# Side-chain requirements for a minibinder against a ToxN/AbiQ family toxin

A protein surface that mixes hydrocarbon with charged and amide groups poses a chemical problem: a binder must displace water from it while compensating any polar group it buries. Here that surface was formed mainly by a helix, a strand and nearby loops of a ToxN/AbiQ family toxin from a type III toxin-antitoxin system of Eubacteriales.

Target sequence: MGRLKFYEVDSEYLDFLQKSEIDERGFTKVPYHNYENNNKFVCGVVLSFENFNYYAPISSYSIQQKDNILIKDKKGKVKGSIRFNYMFPVPYTCLKCKDFSKEKSESYKHLLFTEYKFCVEKQEEIKNKAKRTYKKVVNKLSPSLLKNSCDFKLLEQKCIEYCIKNNIQHKEIEVDKEVAATKLKKTT

Starting sequence of the 87-residue helical binder: MSLIKEVAKKLNKKDRKILRILIRELRKAKKADKKTRKKILKRALKIVKKADSKFLKIGIKIAYEADSRTIVSFVLLIFKQTLKALQ

This is the structural model for those sequences.
């Protein structure tokens, strides 16, 4: 797993996952693409196995829960959270790297940079929390968490269905490794 | 569901026969050790070349490239659901 980055997720893919979860469960916990004031974005790769790469939403929600991590600035002020119960698998062709320079609001750019810096600095804690949350949900260890989380196993199946329909290769990790290797050569 | 039903409706007679063969091969692959699983999946790739359905071709390609019991199990489930939708 490489360094954490922020991404926007293709809205067609999100719609497919949401509909799939609604069809099977009667409700969905997959985040909607367009919520009120800004495009939703995710942090990843927070968990990787069996060619699935998981991404967790970054949210303004500021209350500590067992399955989130609060994002704090240098002064310790809470600026948002990473919410692992809403994480989901995404094929690499459904991702677009979030470009902070395109944001017109300077305060929003500063918030994004603060959140990004926190995620990079705390990336091991973030990856460990994602792994623990995944295990709790898949092993059905908490009925409350189950109800309030994405159905990870269902979404993994649906991710494969989407890749098959849309001719998408399920090898996102290999693309990330090649990019990282290229940067290391240039830097050294 | 609607993706699986759409795919099922588009399968011609040849592809339906190939689908049944691929399901049998994927069941064998699911039970096999890593070395044997790779061999079975390589055979499945040859079989699926005869299909007209991109859905079947891409499904087997994903299973072969992942070389994972978990991914094989998901592709098998998806193909079984497709076969069920034909009925």
């Amino acid at each position: 797993m490489g360094r954490l980055k922020f991404y926007e997720v293709d809205s067609e893919y999100l719609d497919f996952l949401q509909k799939s979860e609604i069809d099977e469960r009667g409700f969905t916990k997959v985040p909607y693409h367009n919520y009120e004031n800004n495009n939703k974005f995710v942090c990843g790769v927070v968990l990787s196995f069996e060619n699935f790469n998981y991404y967790a939403p970054i949210s303004s929600y500021s209350i500590q829960q067992k399955d989130n991590i609060l994002i704090k600035d240098k002064k310790g002020k809470v600026k948002g959270s990473i919410r692992f119960n809403y994480m989901f698998p995404v094929p690499y062709t459904c991702l677009k790297c979030k470009d902070f320079s395109k944001e017109k609001s300077e305060s929003y750019k500063h918030l994004l940079f603060t959140e990004y810096k926190f995620c990079v600095e705390k990336q091991e804690e973030i990856k460990n929390k994602a792994k623990r949350t995944y295990k709790k949900v898949v092993n059905k260890l908490s009925p409350s968490l189950l109800k309030n989380s994405c159905d990870f196993k269902l979404l993994e199946q649906k991710c494969i269905e989407y890749c098959i329909k849309n001719n998408i290769q399920h090898k996102e990790i290999e693309v990330d490794k090649e990019v990282a290797a290229t940067k290391l050569k240039k830097t050294t | 569901m609607s993706l699986i039903k759409e795919v099922a409706k588009k399968l011609n007679k040849k592809d339906r026969k190939i689908l049944r063969i691929l399901i049998r091969e994927l069941r064998k692959a699911k039970k096999a050790d890593k070395k044997t699983r790779k061999k079975i999946l390589k055979r499945a790739l040859k079989i699926v070349k005869k299909a007209d359905s991109k859905f079947l071709k891409i499904g087997i390609k994903i299973a072969y490239e992942a070389d994972s019991r978990t991914i094989v199990s998901f592709v098998l489930l998806i193909f079984k659901q497709t076969l069920k939708a034909l009925q």

Each design carried one substitution and was compared with the template, the best design up to that point. All structures and effects were computed, and none was confirmed by experiment.

## Helix 4 and the adjoining loop

Ser68Asp replaced a binder loop serine that hydrogen-bonded to target Glu50. Predicted affinity went down. The variant could not be placed reliably on the target, although repulsion between neighbouring carboxylates was a plausible cause.

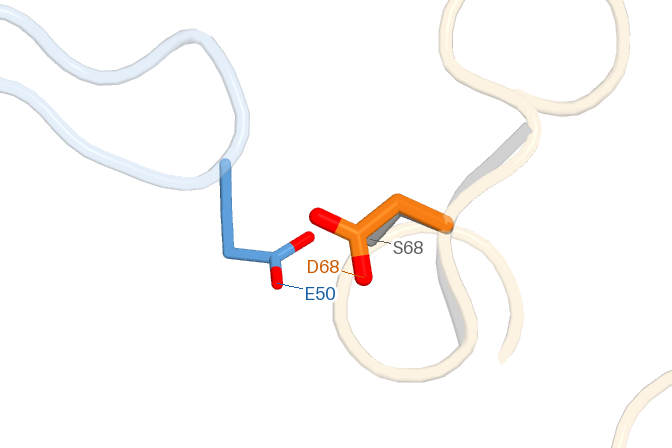
Ser68Asp overlaid on the template's pose near target Glu50, with the old side chain gray, the new one orange and target residues blue. Dashes in these pictures mark polar contacts in a single prediction; the text goes by what most predictions agree on, which may be fewer bonds.

Ile58Gln altered a helix 4 residue that lay against target Ile164 and Asn167. For this variant, the modelled strength of binding grew, and it became the template. Glutamine kept both contacts and added a hydrogen bond to the backbone of target Ile168, suggesting that an amide suited the end of the target helix. Elsewhere, binder Val7 and Phe55 met target Lys165 and binder Phe74 met target Ile160, while binder Ser68 lost its bond to Glu50.

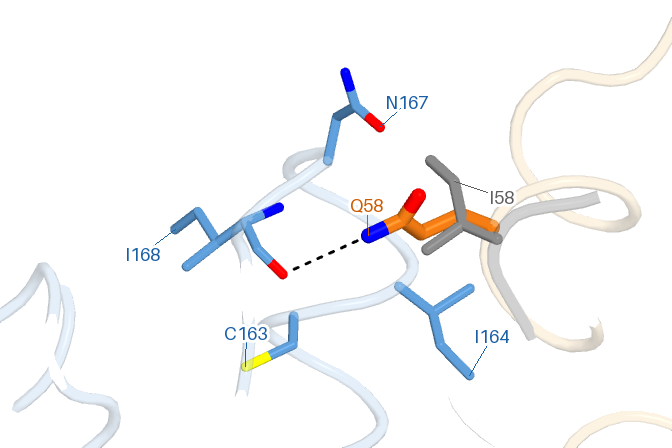
Ile58Gln with target Cys163, Ile164, Asn167 and Ile168.

Ala66His enlarged a helix 4 residue that only grazed target Asn51 and Lys171. With histidine in place, the binder was predicted to underperform the template. The new residue contacted target Asn51, His170 and Lys171, hydrogen-bonding to Asn51 and the Lys171 backbone. These added contacts did not explain the decline.

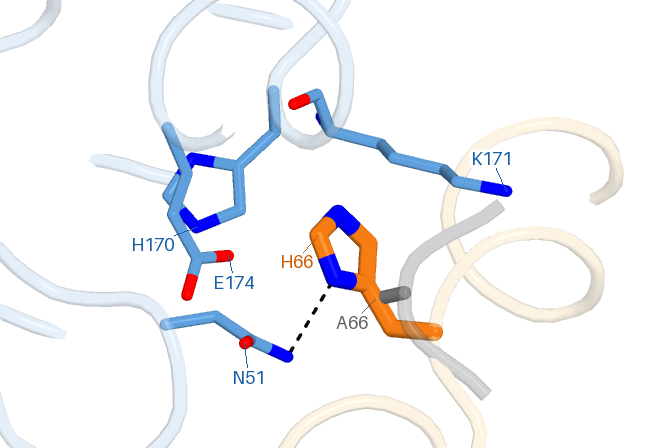
Ala66His with target Asn51, His170, Lys171 and Glu174.

## Helix 1 and the face of helix 5

Val7Asn changed a helix 1 residue resting against target Lys165. Predicted affinity afterwards was essentially unchanged, and valine was retained. Asparagine made only glancing contact with the lysine, implying that this interaction contributed little.

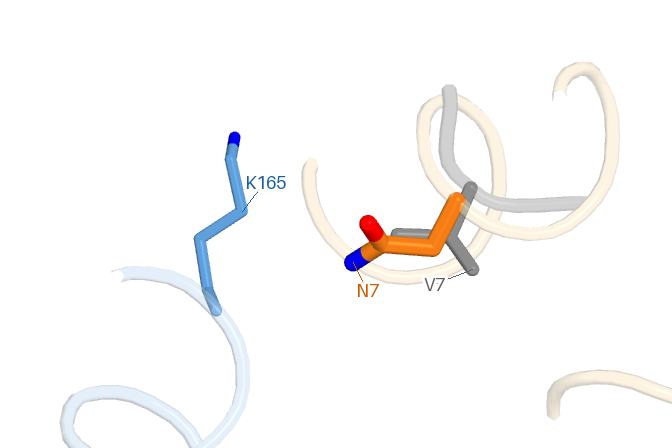
Val7Asn beside target Lys165.

Ile71Tyr replaced a helix 5 side chain nestled among target Asn51, Phe52 and Ile160. The prediction registered a fall in affinity. Tyrosine kept contact with Asn51 and Ile160 and hydrogen-bonded to target His170, but lost Phe52. The larger ring probably fitted this nonpolar patch less well.

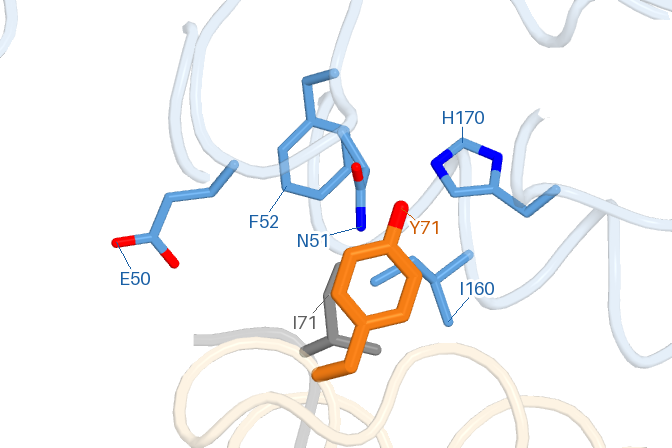
Ile71Tyr with target Asn51, Phe52, Ile160 and His170.

Ile78Arg introduced a charge where helix 5 met target Ile160, Glu161 and Ile164. For this variant, the computed strength of binding shrank sharply. No dependable bound arrangement emerged. The cost of burying a guanidinium group beside two isoleucines presumably outweighed any attraction to Glu161.

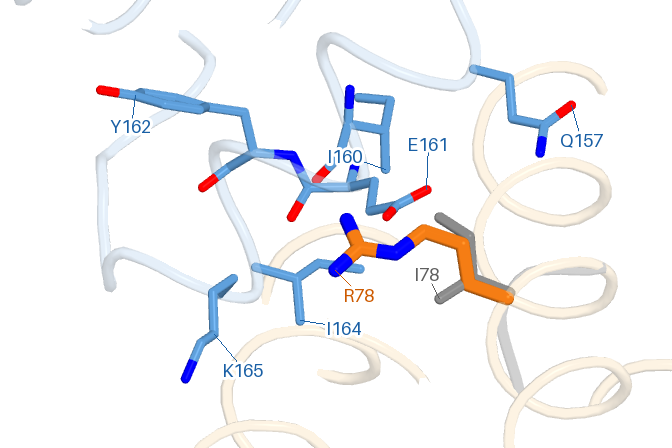
Ile78Arg overlaid on the template's pose near target Ile160, Glu161 and Ile164.

Ile71Lys exchanged the binder isoleucine touching target Asn51, Phe52 and Ile160 for a flexible cation. With lysine in place, the binder was expected to fall far short of the template. Its position on the target was uncertain, but an ammonium group would probably have lost hydration here with little compensation.

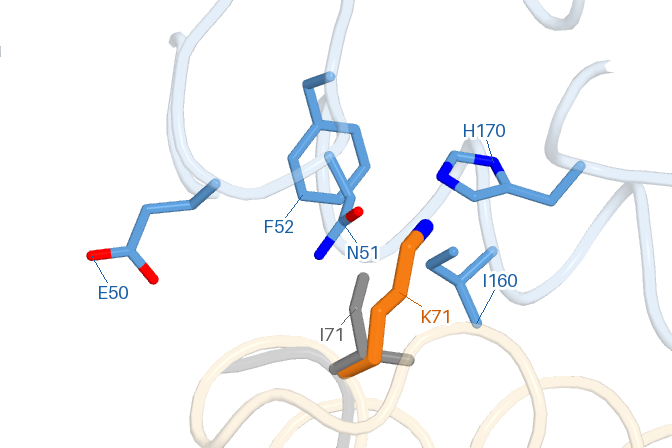
Ile71Lys overlaid on the template's pose near target Asn51, Phe52 and Ile160.

Phe74Ile removed a helix 5 ring that contacted target Phe52, Glu156, Gln157 and Ile160. Predicted affinity after this substitution was greatly improved, and the design became the template. Isoleucine retained all of those partners except Glu156. Binder Ile78 gained target Gln157, while binder Val7 and Phe55 parted from target Lys165. A more compact hydrophobic residue may have let the helix settle more favourably.

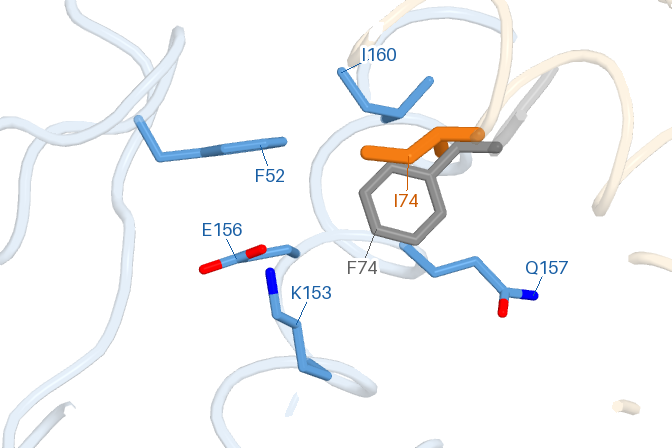
Phe74Ile with target Phe52, Glu156, Gln157 and Ile160.

Ile74Gln placed an amide at the same binder position, where isoleucine now touched target Phe52, Gln157 and Ile160. Modelled affinity went steeply down. Glutamine stayed against Gln157 and Ile160 but lost Phe52, and binder Phe55 regained target Lys165. Removing the ring was therefore not sufficient: the position apparently needed nonpolar character as well as modest size.

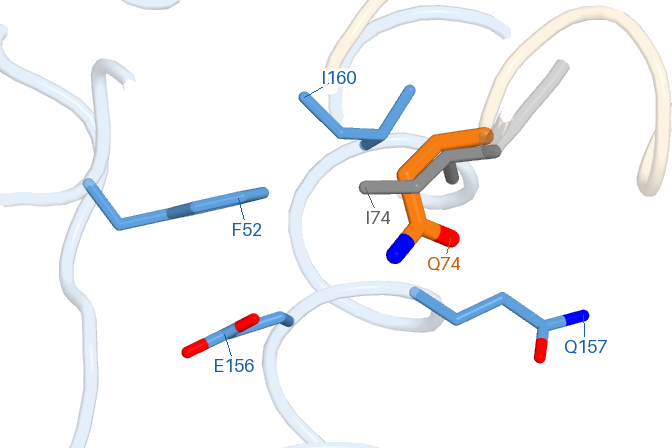
Ile74Gln with target Phe52, Glu156, Gln157 and Ile160.

## Around the end of the target helix

Ile62Arg replaced a helix 4 residue lying against target Cys163 and Ile164. With arginine in place, the binder was predicted to roughly match the template, which was kept. Arginine retained Cys163, traded Ile164 for target His170 and hydrogen-bonded to the target Ile168 backbone. Binder Gln58 also bonded to target Asn167, and binder Phe55 reached target Lys165. These gains may have just offset the lost nonpolar contact.

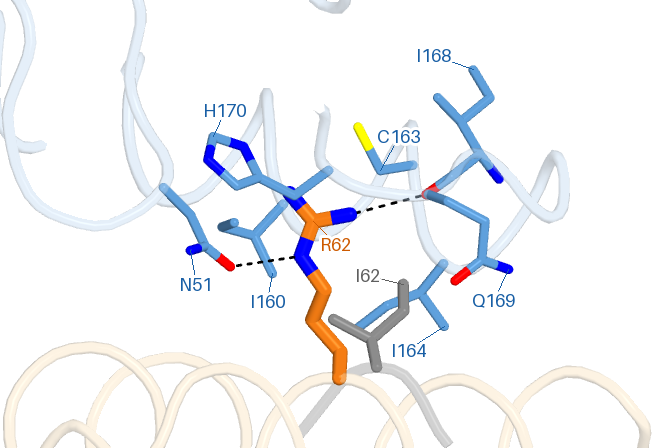
Ile62Arg with target Cys163, Ile164, Ile168 and His170.

Glu6Lys reversed a charge on helix 1. The glutamate had formed a salt bridge with target Lys165 in the starting design but had no persistent partner in the template. For this variant, the predicted strength of binding grew, and the substitution was carried forward. Lysine had no persistent partner either, so contacts did not explain the gain, although longer-range electrostatics may have contributed.

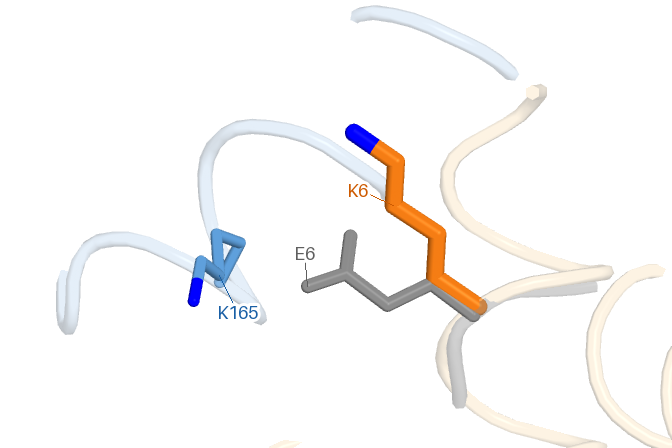
Glu6Lys near target Lys165.

## Along helix 5 and across to helix 4

Ile71Gln put a neutral polar group in place of the binder isoleucine adjoining target Asn51, Phe52 and Ile160. Computed affinity after the change was greatly reduced. Glutamine kept Phe52 and hydrogen-bonded to the backbone of target Glu50, but lost Asn51 and Ile160. Among other shifts, binder Ser68 lost a hydrogen bond it had by then formed with Asn51. The new bond seemed a poor replacement for hydrophobic packing.

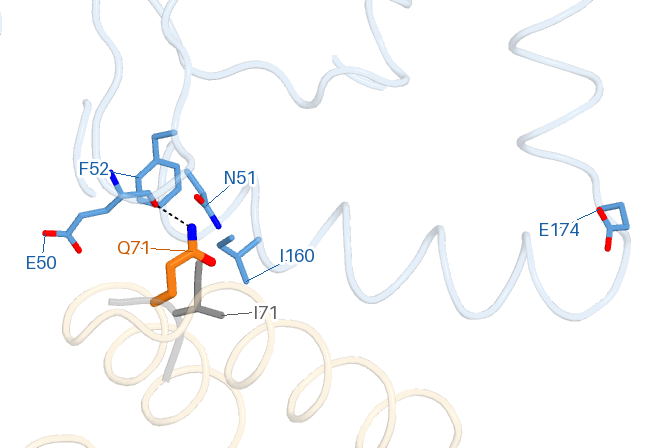
Ile71Gln with target Glu50, Asn51, Phe52 and Ile160.

Gln81Arg replaced the helix 5 amide that hydrogen-bonded to target Gln157. The prediction registered lower affinity. The bond disappeared, the arginine lay near target Lys158, and binder Ile78 lost contact with Gln157. Both the missing bond and repulsion between positive charges probably contributed.

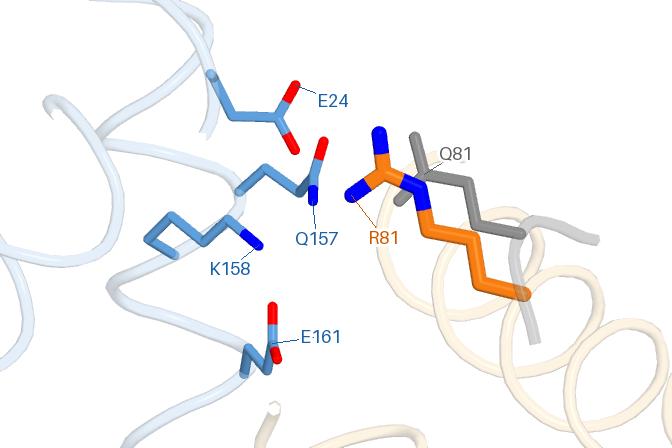
Gln81Arg with target Glu24, Gln157, Lys158 and Glu161.

Leu77Lys altered another helix 5 neighbour of target Gln157. For this variant, the expected strength of binding persisted at about the same level, and leucine stayed in the template. Lysine preserved the contact, presumably through its methylene groups while its charge remained in water.

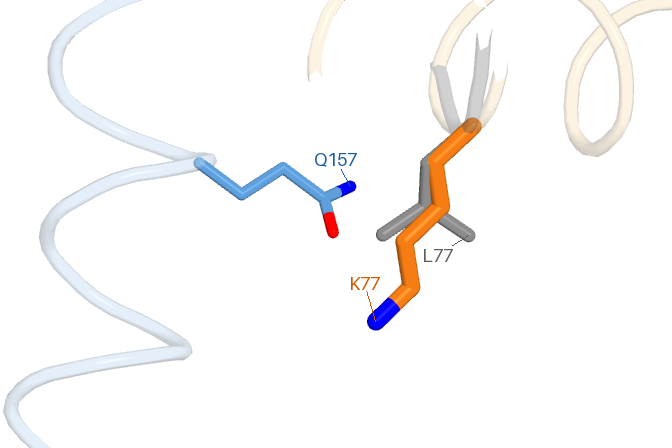
Leu77Lys beside target Gln157.

Ile71Ser shortened the binder side chain that spanned target Asn51, Phe52 and Ile160. With serine in place, the binder was predicted to underperform the template by a wide margin. The complex could not be modelled with confidence. Serine was probably both too small and too polar to cover the patch.

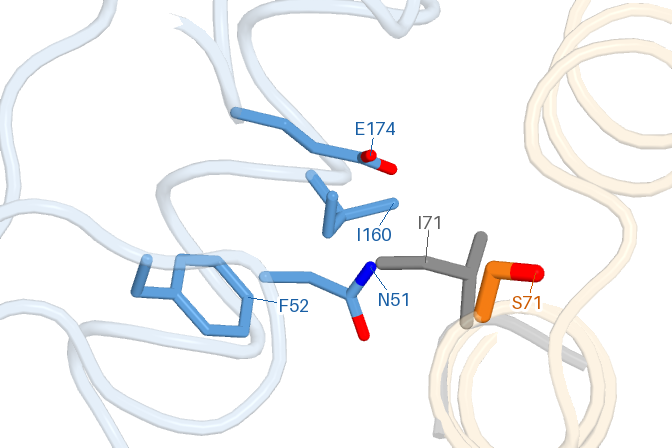
Ile71Ser overlaid on the template's pose near target Asn51, Phe52 and Ile160.

Phe55Leu exchanged a helix 4 ring resting on target Ile164 for an aliphatic group. Predicted affinity afterwards was much reduced. Leucine still touched Ile164, but binder Leu3, Ala66 and Ile78 lost contact with target Glu161, His170 and Gln157, respectively. Such scattered losses suggested that the ring helped to position the binder's helices.

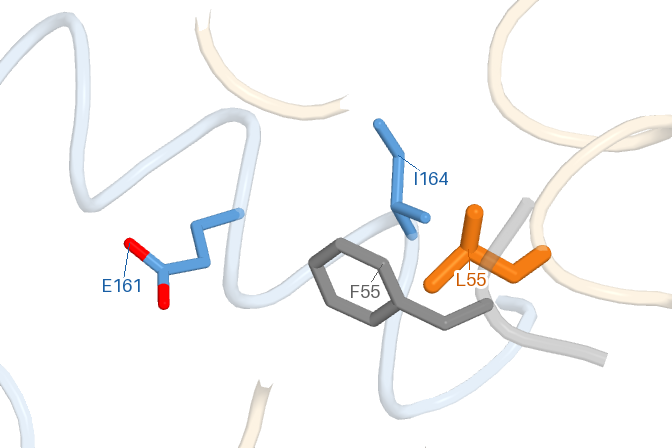
Phe55Leu with target Glu161 and Ile164.

## The interface as a whole

The best design was Glu6Lys + Ile58Gln + Phe74Ile, which had a confidently modelled interface and was predicted to bind far better than the starting design.

Final sequence: MSLIKKVAKKLNKKDRKILRILIRELRKAKKADKKTRKKILKRALKIVKKADSKFLKQGIKIAYEADSRTIVSIVLLIFKQTLKALQ

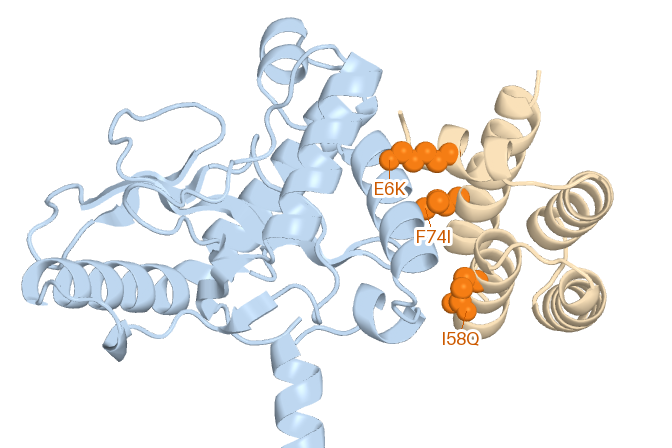
The final complex, with the target pale blue, the binder pale orange and the side chains that differ from the start as orange spheres.

The predictions favoured a hydrophobic ridge of isoleucines at binder positions 71, 74 and 78, covering target Phe52 and Ile160. Every polar or charged replacement tried along this ridge was unfavourable, and aromatic rings at 71 and 74 did less well than isoleucine. Smaller was not always better, however, since binder position 55, against target Ile164, strongly preferred phenylalanine to leucine.

Around this core, the predictions favoured glutamine at binder position 58, near the end of the target helix, and at 81, opposite target Gln157. They also preferred lysine to glutamate at binder position 6, while positions 7, 62 and 77 tolerated the polar or charged residues tried without benefit. At the periphery, they argued against histidine in place of binder Ala66, and against placing an acid beside target Glu50 or a base beside target Lys158.